# Reading a charged, greasy helical surface: a nanobody tutorial

How does a small protein hold on to a surface that is oily in one spot and strongly charged in the next? That is the problem here. The target is an LprI family protein (lysozyme inhibitor LprI family) from *Sphingomonas*, and the binder is a nanobody, a single antibody domain of 113 residues. The structures and the verdicts below are all computed; nobody has measured binding.

Target sequence: MIWLALFLAQADGVERTKEDEAFCSSDKSGQPYRFCMADREHARAERQLVVAFARARRAAVEQKRRIDAFRRSTGDVTLLGNPMLVLETSQRVWERSFRADCHLLGLASATGNAGTEGVTASLKCEVDRIQQRVQFLEQAF

Starting nanobody sequence: DVQLQASGGGSVQAGGSLRLSCVASQNISSFIRVGWYRQVPGSQRERVALIFSDVSLLAGSVEGRFTISRDNAKNSIYLQMNNLKPEDSAVYYCRAEGLDRYWGQGTQVTVSS

Folding the sequences together gives this model.
Amino acid sequence: MIWLALFLAQADGVERTKEDEAFCSSDKSGQPYRFCMADREHARAERQLVVAFARARRAAVEQKRRIDAFRRSTGDVTLLGNPMLVLETSQRVWERSFRADCHLLGLASATGNAGTEGVTASLKCEVDRIQQRVQFLEQAF
Amino acid sequence: DVQLQASGGGSVQAGGSLRLSCVASQNISSFIRVGWYRQVPGSQRERVALIFSDVSLLAGSVEGRFTISRDNAKNSIYLQMNNLKPEDSAVYYCRAEGLDRYWGQGTQVTVSS
Repeated sequence: MIWLALFLAQADGVERTKEDEAFCSSDKSGQPYRFCMADREHARAERQLVVAFARARRAAVEQKRRIDAFRRSTGDVTLLGNPMLVLETSQRVWERSFRADCHLLGLASATGNAGTEGVTASLKCEVDRIQQRVQFLEQAF
Repeated sequence: DVQLQASGGGSVQAGGSLRLSCVASQNISSFIRVGWYRQVPGSQRERVALIFSDVSLLAGSVEGRFTISRDNAKNSIYLQMNNLKPEDSAVYYCRAEGLDRYWGQGTQVTVSS
């Protein structure tokens, strides 16, 4: 049910936002507040990524077992490669890419202060990339 | 490969102070972010403080009580912890982030009421 899933995601997102606001409550309009909010969202995205990657790794192990069983039963090799190794390589390349991009965005967003606005922009950039990666990992397996 | 060695933990009474140190095996000025995390058993690690470029940023729960700094000449990152509370008790880890991420071994901080 796509509409039910959208309602549940919206409600969960609102509840998470309220929790973060309570945690970060010293000054909702100031830069320390924006950093606190971005940092909490980033930590949540990182935890989501850990879960998604663990699931993807288990699926890759199972796919390796299916490939090996097919090779044994048929004597033919029609599918080559190690899905676990490819997954791990893909993850490492992706991590280096988004960190470089988000560091560059943080520098490009710096003002004469060069400070918290650049850090906040970098963190939000990373959140967006991590969320896209979570979706990719969930769809690929 | 980069190694990070964290030290300086210990037991203190509430209201006390501790200074954590983290020494890197390589030049820390090449990392885009360096920082401190903490973890209690059964919970996720949480970010306590970080340095991005020359800007220090602290989690709200420790703002005003903790200070992060670095000394590039000594390849070291420091966490000064003042007015410690029992809820600050955790294993503290330093972290360096560049194109790759590295963790230090933890150092235990225990704050008694």

Residues are numbered sequentially along each chain as shown. The site is mostly helical. Target residues F35, V119 and L123 offer nonpolar surface, while R40, R96 and R99 bring positive charge and D39, E46 and E126 bring negative charge. A good partner has to bury grease against grease and still answer each charge. Throughout, "the template" is the best design so far, and each mutant is compared with it.

## R33Q/R101D

Hypothetically, would R33Q/R101D make this binder worse at binding the target or better? Worse, by prediction, so the starting design stays the template. R33 sits in CDR1 and R101 in CDR3. One mutation neutralizes a positive charge and the other reverses one. Neither the template nor the mutant is placed on the target with any confidence, so there are no contacts that explain the result.

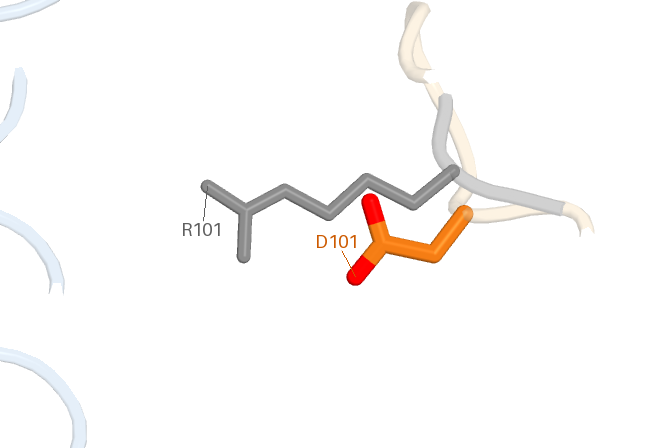
Close-up of R101D, with the old side chain in gray and the new one in orange; no target residue lies close enough to be drawn in blue. Dashes in these pictures mark polar contacts in a single prediction; the text goes by what most predictions agree on, which may be fewer bonds.

## R33W/L58M/L99D

Would the R33W/L58M/L99D variant be preferred over the template for engaging the target? No, the template is predicted to bind better, and it stays. R33→W trades charge for a large aromatic ring in CDR1, L58→M is a mild swap in CDR2, and L99→D puts a negative charge where CDR3 had a nonpolar side chain. Again neither design has a reliable placement, so the cause stays open.

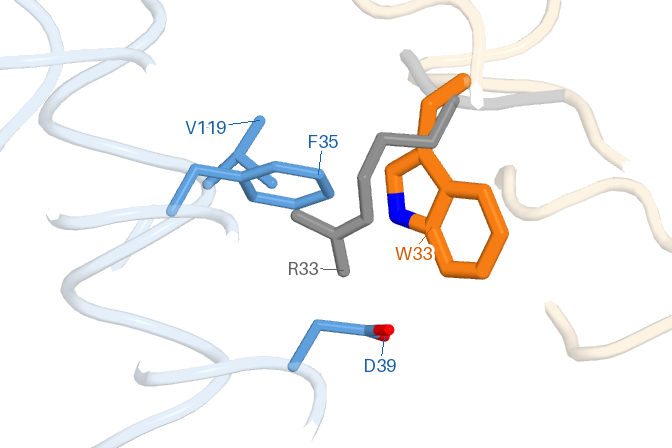
Close-up of R33W, with target residues F35, D39 and V119.

## S56T/R101A

Does S56T/R101A compromise recognition of the target? No, predicted recognition improves by a large margin, and this mutant becomes the template. S56→T adds a methyl group in CDR2, and T56 now lightly touches target F35. R101→A strips CDR3 of a long charged side chain, leaving A101 just grazing target R99. Two such slight contacts hardly account for so large a gain. Easing repulsion between R101 and target R99 may contribute, but that is an inference, and the two mutations arrive together.

The new template does have a confident modelled pose, so from here on there are contacts to reason from.

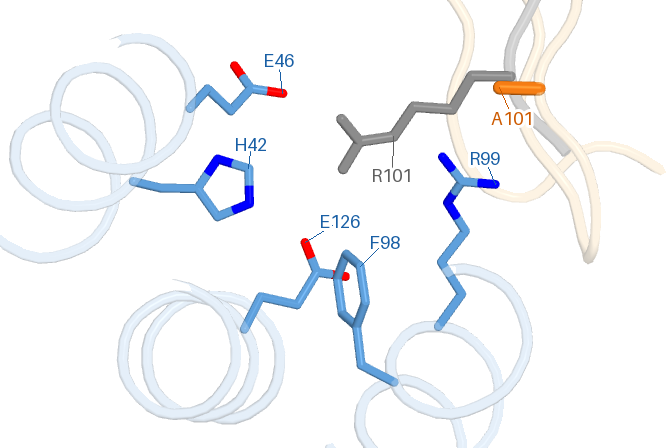
Close-up of R101A, with target residues H42, E46, F98, R99 and E126.

## R33T/L57R/L99W

Hypothetically, would R33T/L57R/L99W make this binder worse at binding the target or better? Worse, the model predicts, and the template is kept. In the template, R33 (CDR1) forms a salt bridge with target E126, L57 (CDR2) rests against F35 and D39, and L99 (CDR3) covers R96 while its backbone hydrogen-bonds to R99.

In the mutant, T33 only skims V119. R57 gains a salt bridge with D39 but lies near the like-charged R40 and loses F35. W99 moves to L107 and A110, with its backbone bonded to H103. The whole pose differs. A likely contributor is that threonine, having no charge, cannot replace the arginine's pairing with E126.

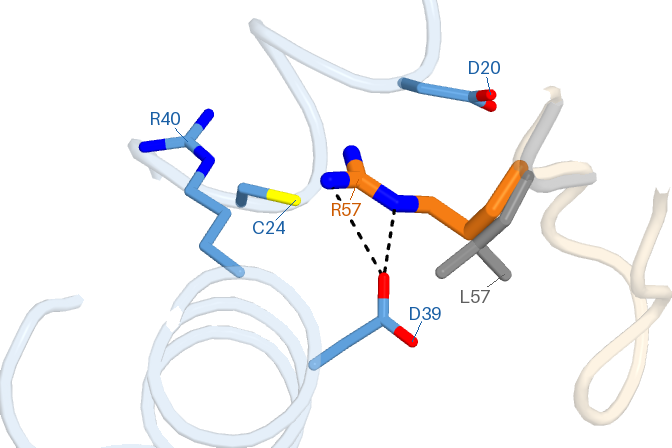
Close-up of L57R, with target residues D20, C24, D39 and R40.

## F52L/L99V/D100N

Would the F52L/L99V/D100N variant be preferred over the template for engaging the target? No, the template is predicted to bind far better, so it remains. F52, in CDR2, lies against V119, S122 and L123. In CDR3, L99 covers R96 and its backbone bonds to R99, while D100 forms a salt bridge with R96.

With all three changed, the model finds no dependable placement. Asparagine is neutral, so losing the charge pair with R96 probably hurts, though the other two mutations may matter as much.

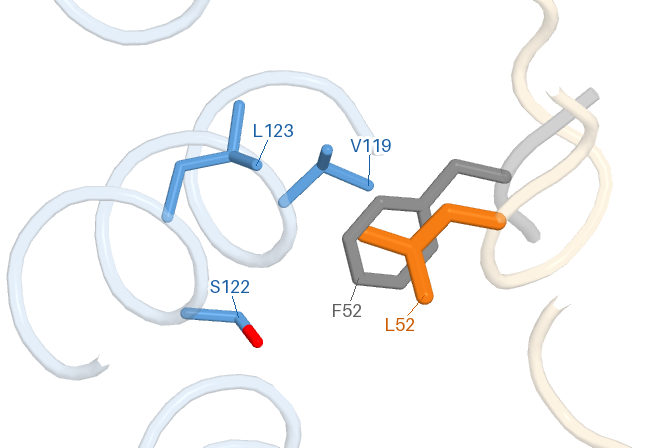
Close-up of F52L, with target residues V119, S122 and L123.

## V55S/L58F/L99W

Does V55S/L58F/L99W compromise recognition of the target? Yes, recognition is predicted to be worse, and the template does not change. V55, in CDR2, nestles among F35, T116 and V119; S55 reaches only G115. Nearby, L58 brushes D39, whereas F58 brushes F35. In CDR3, W99 keeps the backbone hydrogen bond to R99 but loses the contact with R96.

The binder's R47 picks up a contact with target H42, which evidently does not compensate. Serine is small and polar, so it probably covers this nonpolar patch less well than valine.

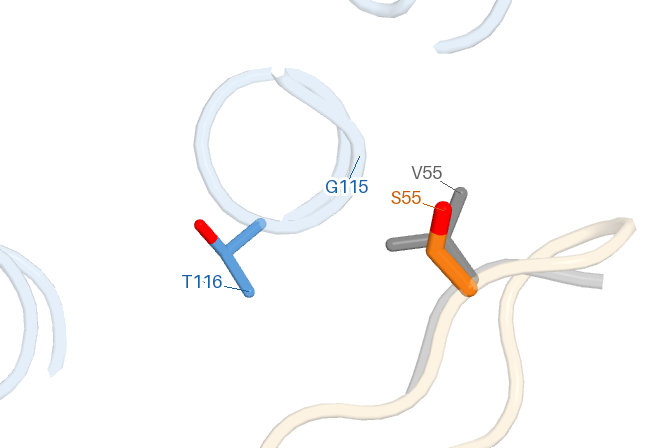
Close-up of V55S, with target residues G115 and T116.

## I32L/F52L/T56S

Hypothetically, would I32L/F52L/T56S make this binder worse at binding the target or better? Far worse, by prediction, and the template holds. I32 (CDR1) sits against H103, F52 covers V119, S122 and L123, and T56 lightly meets F35. The mutant has no trustworthy pose, so all three contacts drop out of the model.

F52→L keeps a nonpolar side chain but gives up the aromatic ring, which may matter on this patch. Still, two other mutations came with it.

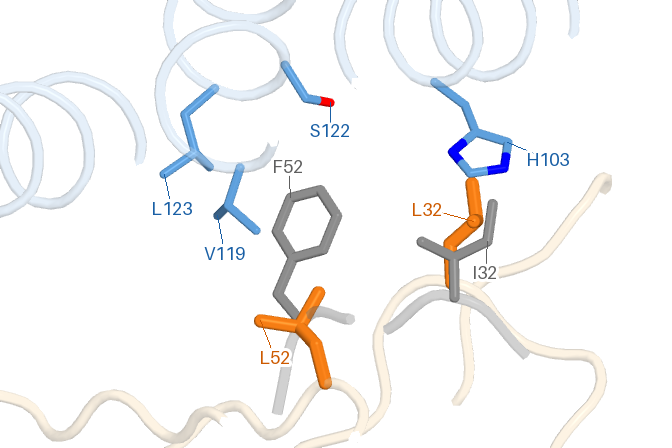
Close-up of F52L and I32L, with target residues H103, V119, S122 and L123.

## V34L/L50H/L58Y

Would the V34L/L50H/L58Y variant be preferred over the template for engaging the target? Yes, it is predicted to bind better, and it becomes the template. Position 34, in CDR1, makes no lasting contact with the target before or after. In CDR2, L50 has none either, but H50 hydrogen-bonds to target D39. Y58 grazes D39 much as L58 did.

Elsewhere, the binder's Q44 settles on target R47 and its side chain bonds to that residue's backbone, while the binder's R95 forms a salt bridge with E46. A plausible reason for the gain is that histidine can hydrogen-bond to an acidic residue and leucine cannot, but no variant tests L50H alone.

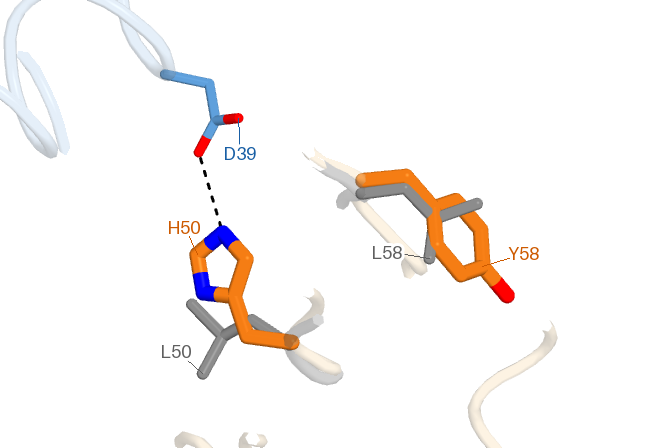
Close-up of L50H and L58Y, with target residue D39.

## I32N/S53L/V55H

Does I32N/S53L/V55H compromise recognition of the target? No, predicted recognition improves, and this mutant is the new template. In CDR1, N32 stays against H103, as I32 did, and adds a hydrogen bond to it. In CDR2, S53 merely touches V119, while L53 lies firmly on it. H55 keeps V55's contacts with F35 and V119, and its side chain also bonds to the backbone of G115.

There is a price: the binder's R47 loses a hydrogen bond to the backbone of D39, and R95 loses its salt bridge with E46. The gain may come from adding polar bonds without giving up nonpolar cover, with the credit shared among the three.

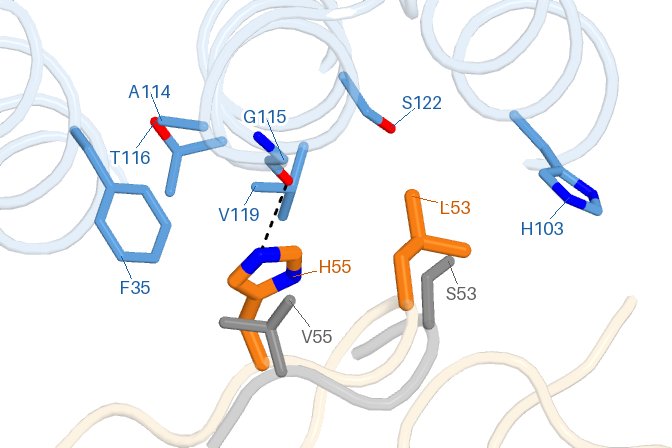
Close-up of V55H and S53L, with target residues F35, H103, A114, G115, T116, V119 and S122.

## F52Y/H55W

Hypothetically, would F52Y/H55W make this binder worse at binding the target or better? Far worse, the model predicts, so the template stays. F52 covers V119, S122 and L123. Beside it in CDR2, H55 touches F35 and V119 and bonds to the backbone of G115. In the mutant neither residue can be placed with confidence.

Tyrosine adds only a hydroxyl group to phenylalanine, whereas tryptophan is much bulkier than histidine. Crowding at position 55 is therefore one possible cause, though this mutant alone cannot separate the two changes.

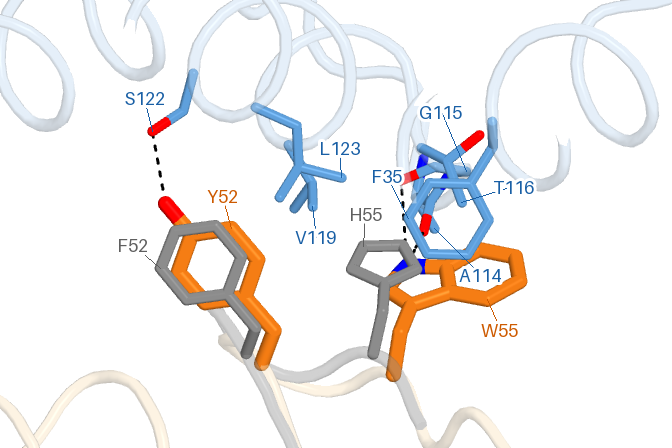
Close-up of H55W and F52Y, with target residues F35, A114, G115, T116, V119, S122 and L123.

## L57D/G98E/L99Q

Would the L57D/G98E/L99Q variant be preferred over the template for engaging the target? No, the template is predicted to bind better, and it is retained. In CDR2, L57 rests on F35 and D39, while D57 swaps both for a salt bridge with R40. In CDR3, G98 grazes R99, but E98 grazes V119. L99 covers R96 and A100 with a backbone bond to R99, whereas Q99 lies on L107 instead.

The pose as a whole is different. The new charge pair with R40 apparently does not pay for the nonpolar contact that is lost, though three mutations share the blame.

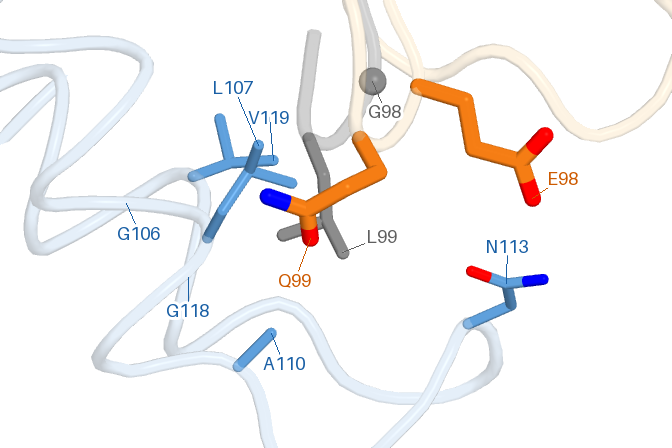
Close-up of L99Q and G98E, with target residues G106, L107, A110, N113, G118 and V119.

## R33Q/L99D/D100G

Does R33Q/L99D/D100G compromise recognition of the target? Yes, predicted recognition is badly compromised, and the template stands. R33 pairs with E126, D100 pairs with R96, and L99 sits between them in CDR3, covering R96 and A100. The mutant has no confident pose.

Glutamine is neutral and glycine has no side chain, so neither salt bridge can form. That probably explains part of the loss, with L99D as a further suspect.

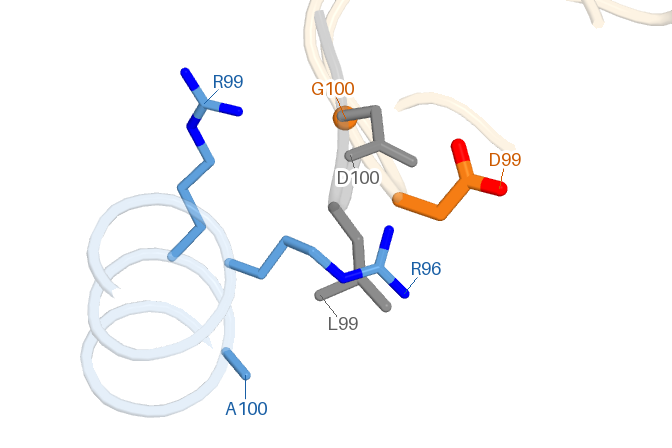
Close-up of L99D and D100G, with target residues R96, R99 and A100.

## N32Q/Y58V/L99Q

Hypothetically, would N32Q/Y58V/L99Q make this binder worse at binding the target or better? Far worse, by prediction, and the template is unchanged. N32 bonds to H103 and lies against it; Q32 turns to the backbone of A114 and to V119. Y58 skims D39 and R40, while V58 skims V14 and E15. L99 gives up R96, A100 and its backbone bond to R99, and Q99 makes a backbone bond to H103.

The binder adopts a different pose. Polar glutamine is probably a poor stand-in for the nonpolar side chain at position 99, but its share of the loss is not isolated.

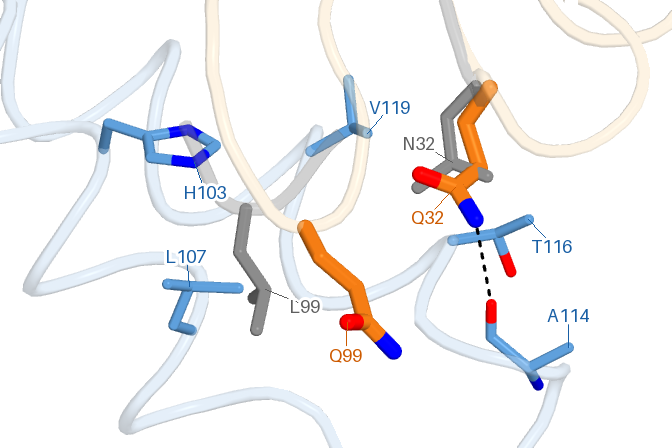
Close-up of N32Q and L99Q, with target residues H103, L107, A114, T116 and V119.

## F52Y/H55A

Would the F52Y/H55A variant be preferred over the template for engaging the target? No; neither is predicted to bind better, and the template is kept. Y52 stays on S122 and L123 and adds hydrogen bonds to S122 and E126, but leaves V119. A55 still touches F35 and V119, without the bond to the backbone of G115. The binder's R47 regains its bond to the backbone of D39.

Gains and losses may simply balance. Compare this with F52Y/H55W, which differs only at position 55: with Y52 in place, alanine is tolerated and tryptophan is not. The tyrosine alone, then, is unlikely to be what sank that earlier mutant.

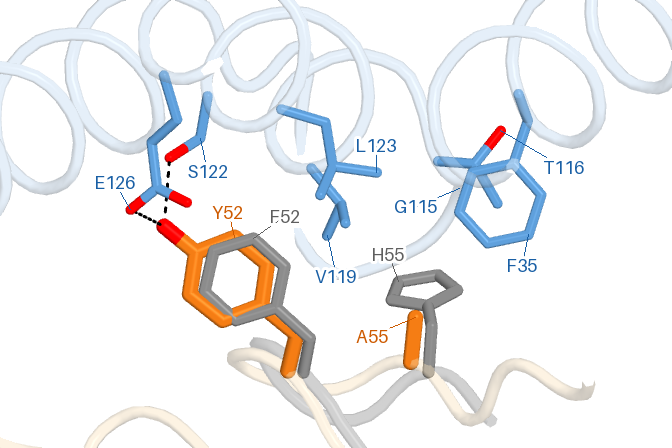
Close-up of F52Y and H55A, with target residues F35, G115, T116, V119, S122, L123 and E126.

## L99I/D100P

Does L99I/D100P compromise recognition of the target? Yes, predicted recognition is far worse, so the template remains. I99 leaves R96 and A100 for L49, W94, E95 and F98 and loses the backbone bond to R99. P100 lies on F7, where D100 had paired with R96.

As the pose shifts, N32 trades H103 for bonds to E126 and the backbone of R99, and the binder's R33 switches its salt bridge from E126 to D39. Proline carries no charge to offer R96, a likely contributor.

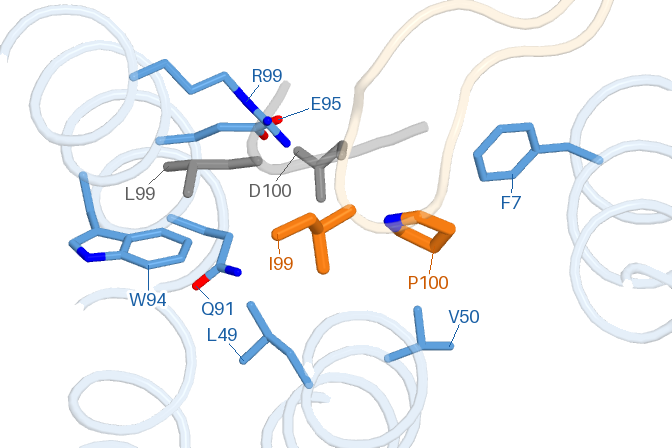
Close-up of L99I and D100P, with target residues F7, L49, V50, Q91, W94, E95 and R99.

## L53Q/H55L

Hypothetically, would L53Q/H55L make this binder worse at binding the target or better? Far worse, the model predicts, and the template carries on. L53 lies on V119, but Q53 finds no lasting contact. H55 touches F35 and V119 and bonds to the backbone of G115, while L55 touches T116 and V119 and has no such bond.

The pose changes too. Swapping a nonpolar side chain for a polar one opposite V119 probably costs cover, though H55L may be equally to blame.

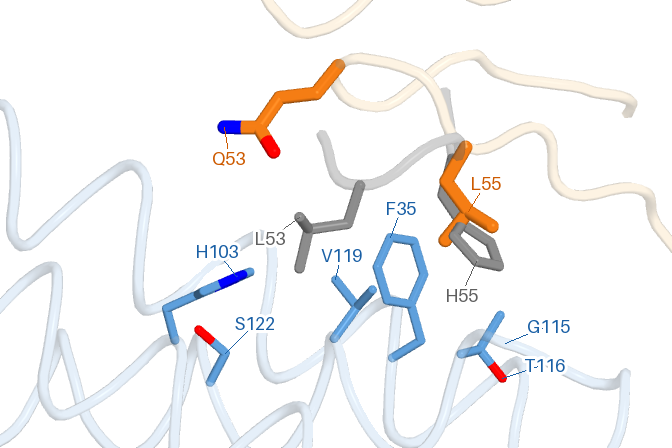
Close-up of H55L and L53Q, with target residues F35, H103, G115, T116, V119 and S122.

## F52S/L57V/E97D

Would the F52S/L57V/E97D variant be preferred over the template for engaging the target? No, the template is predicted to bind far better, and it stays. S52 holds on to V119 but loses S122 and L123. V57 keeps L57's contacts with F35 and D39. In CDR3, E97 lies along R99 in a salt bridge, despite sitting near the like-charged E126; D97 has no lasting contact.

H55 also loses V119, and L99 its backbone bond to R99. New contacts from H50 to D39 and from the binder's R95 to E46 do not make up for this. Serine is probably too small and polar to replace phenylalanine here, with E97D a second suspect.

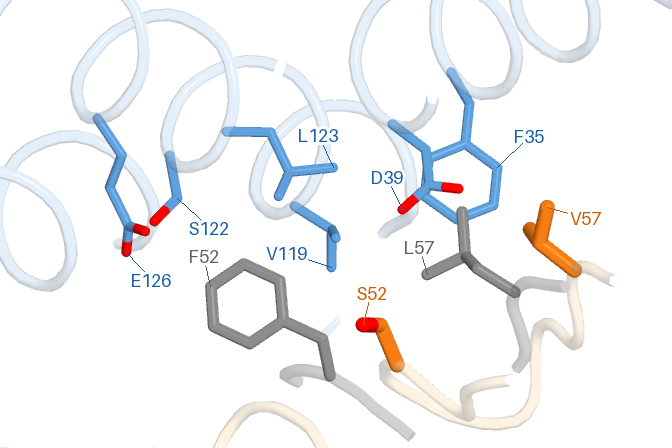
Close-up of F52S and L57V, with target residues F35, D39, V119, S122, L123 and E126.

## F52E/L53I/Y58M

Does F52E/L53I/Y58M compromise recognition of the target? Yes, predicted recognition is far worse, and the template is not replaced. E52 keeps V119 but loses S122 and L123. I53 only skims V119, and M58 skims F23 rather than D39 and R40.

H55 loses both V119 and its bond to the backbone of G115. The binder's R47 gains a bond to the backbone of D39, but E97 now lies near the like-charged E46. A charged side chain in place of an aromatic ring probably suits this nonpolar patch badly.

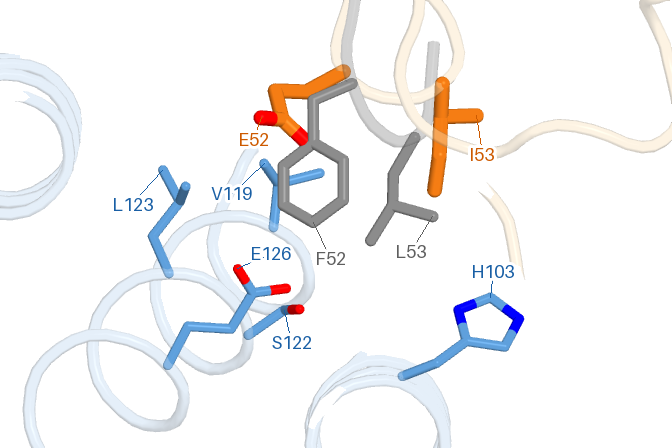
Close-up of F52E and L53I, with target residues H103, V119, S122, L123 and E126.

## The design that stands at the end

The best design overall is the I32N/S53L/V55H mutant, which also carries S56T, R101A, V34L, L50H and L58Y from the earlier templates. It is predicted to bind far better than the starting nanobody, and its modelled interface is confident.

Final nanobody sequence: DVQLQASGGGSVQAGGSLRLSCVASQNISSFNRLGWYRQVPGSQRERVAHIFLDHTLYAGSVEGRFTISRDNAKNSIYLQMNNLKPEDSAVYYCRAEGLDAYWGQGTQVTVSS

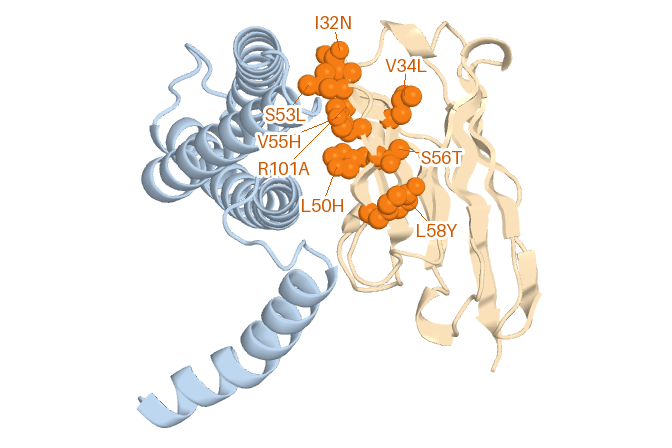
The whole final complex, with the target in pale blue, the binder in pale orange, and the side chains that differ from the start as orange spheres.

## What this target wants from a binder

The predictions favor an aromatic side chain at position 52, set against V119, S122 and L123. Phenylalanine serves, and tyrosine does about as well when alanine is at 55. Every mutant with leucine, serine or glutamate there fares far worse, always with other mutations alongside.

Around it, they favor leucine at 53 on V119 and leucine at 57 on F35 and D39. At 55, histidine is in the best design and alanine is tolerated beside Y52, but tryptophan is best avoided there.

The charges want matching partners: R33 for E126, D100 for R96 and E97 for R99. No mutant that removes R33 or D100 improves on its template, and shortening E97 to aspartate coincides with a large loss. On the framework, the binder's R47 pairs with D39 and E46, a contact no mutant tests directly.

At 99, leucine is the safest choice: tryptophan, valine, aspartate, glutamine and isoleucine all appear only in losing mutants, though never alone. N32 and H50 add polar bonds to H103 and D39, and both arrive in mutants predicted to be better. At 101, alanine is favored over arginine, with the reason uncertain.

Above all, the predictions warn against putting polar or charged groups on the V119 and L123 patch, and against leaving a charged target residue without its partner.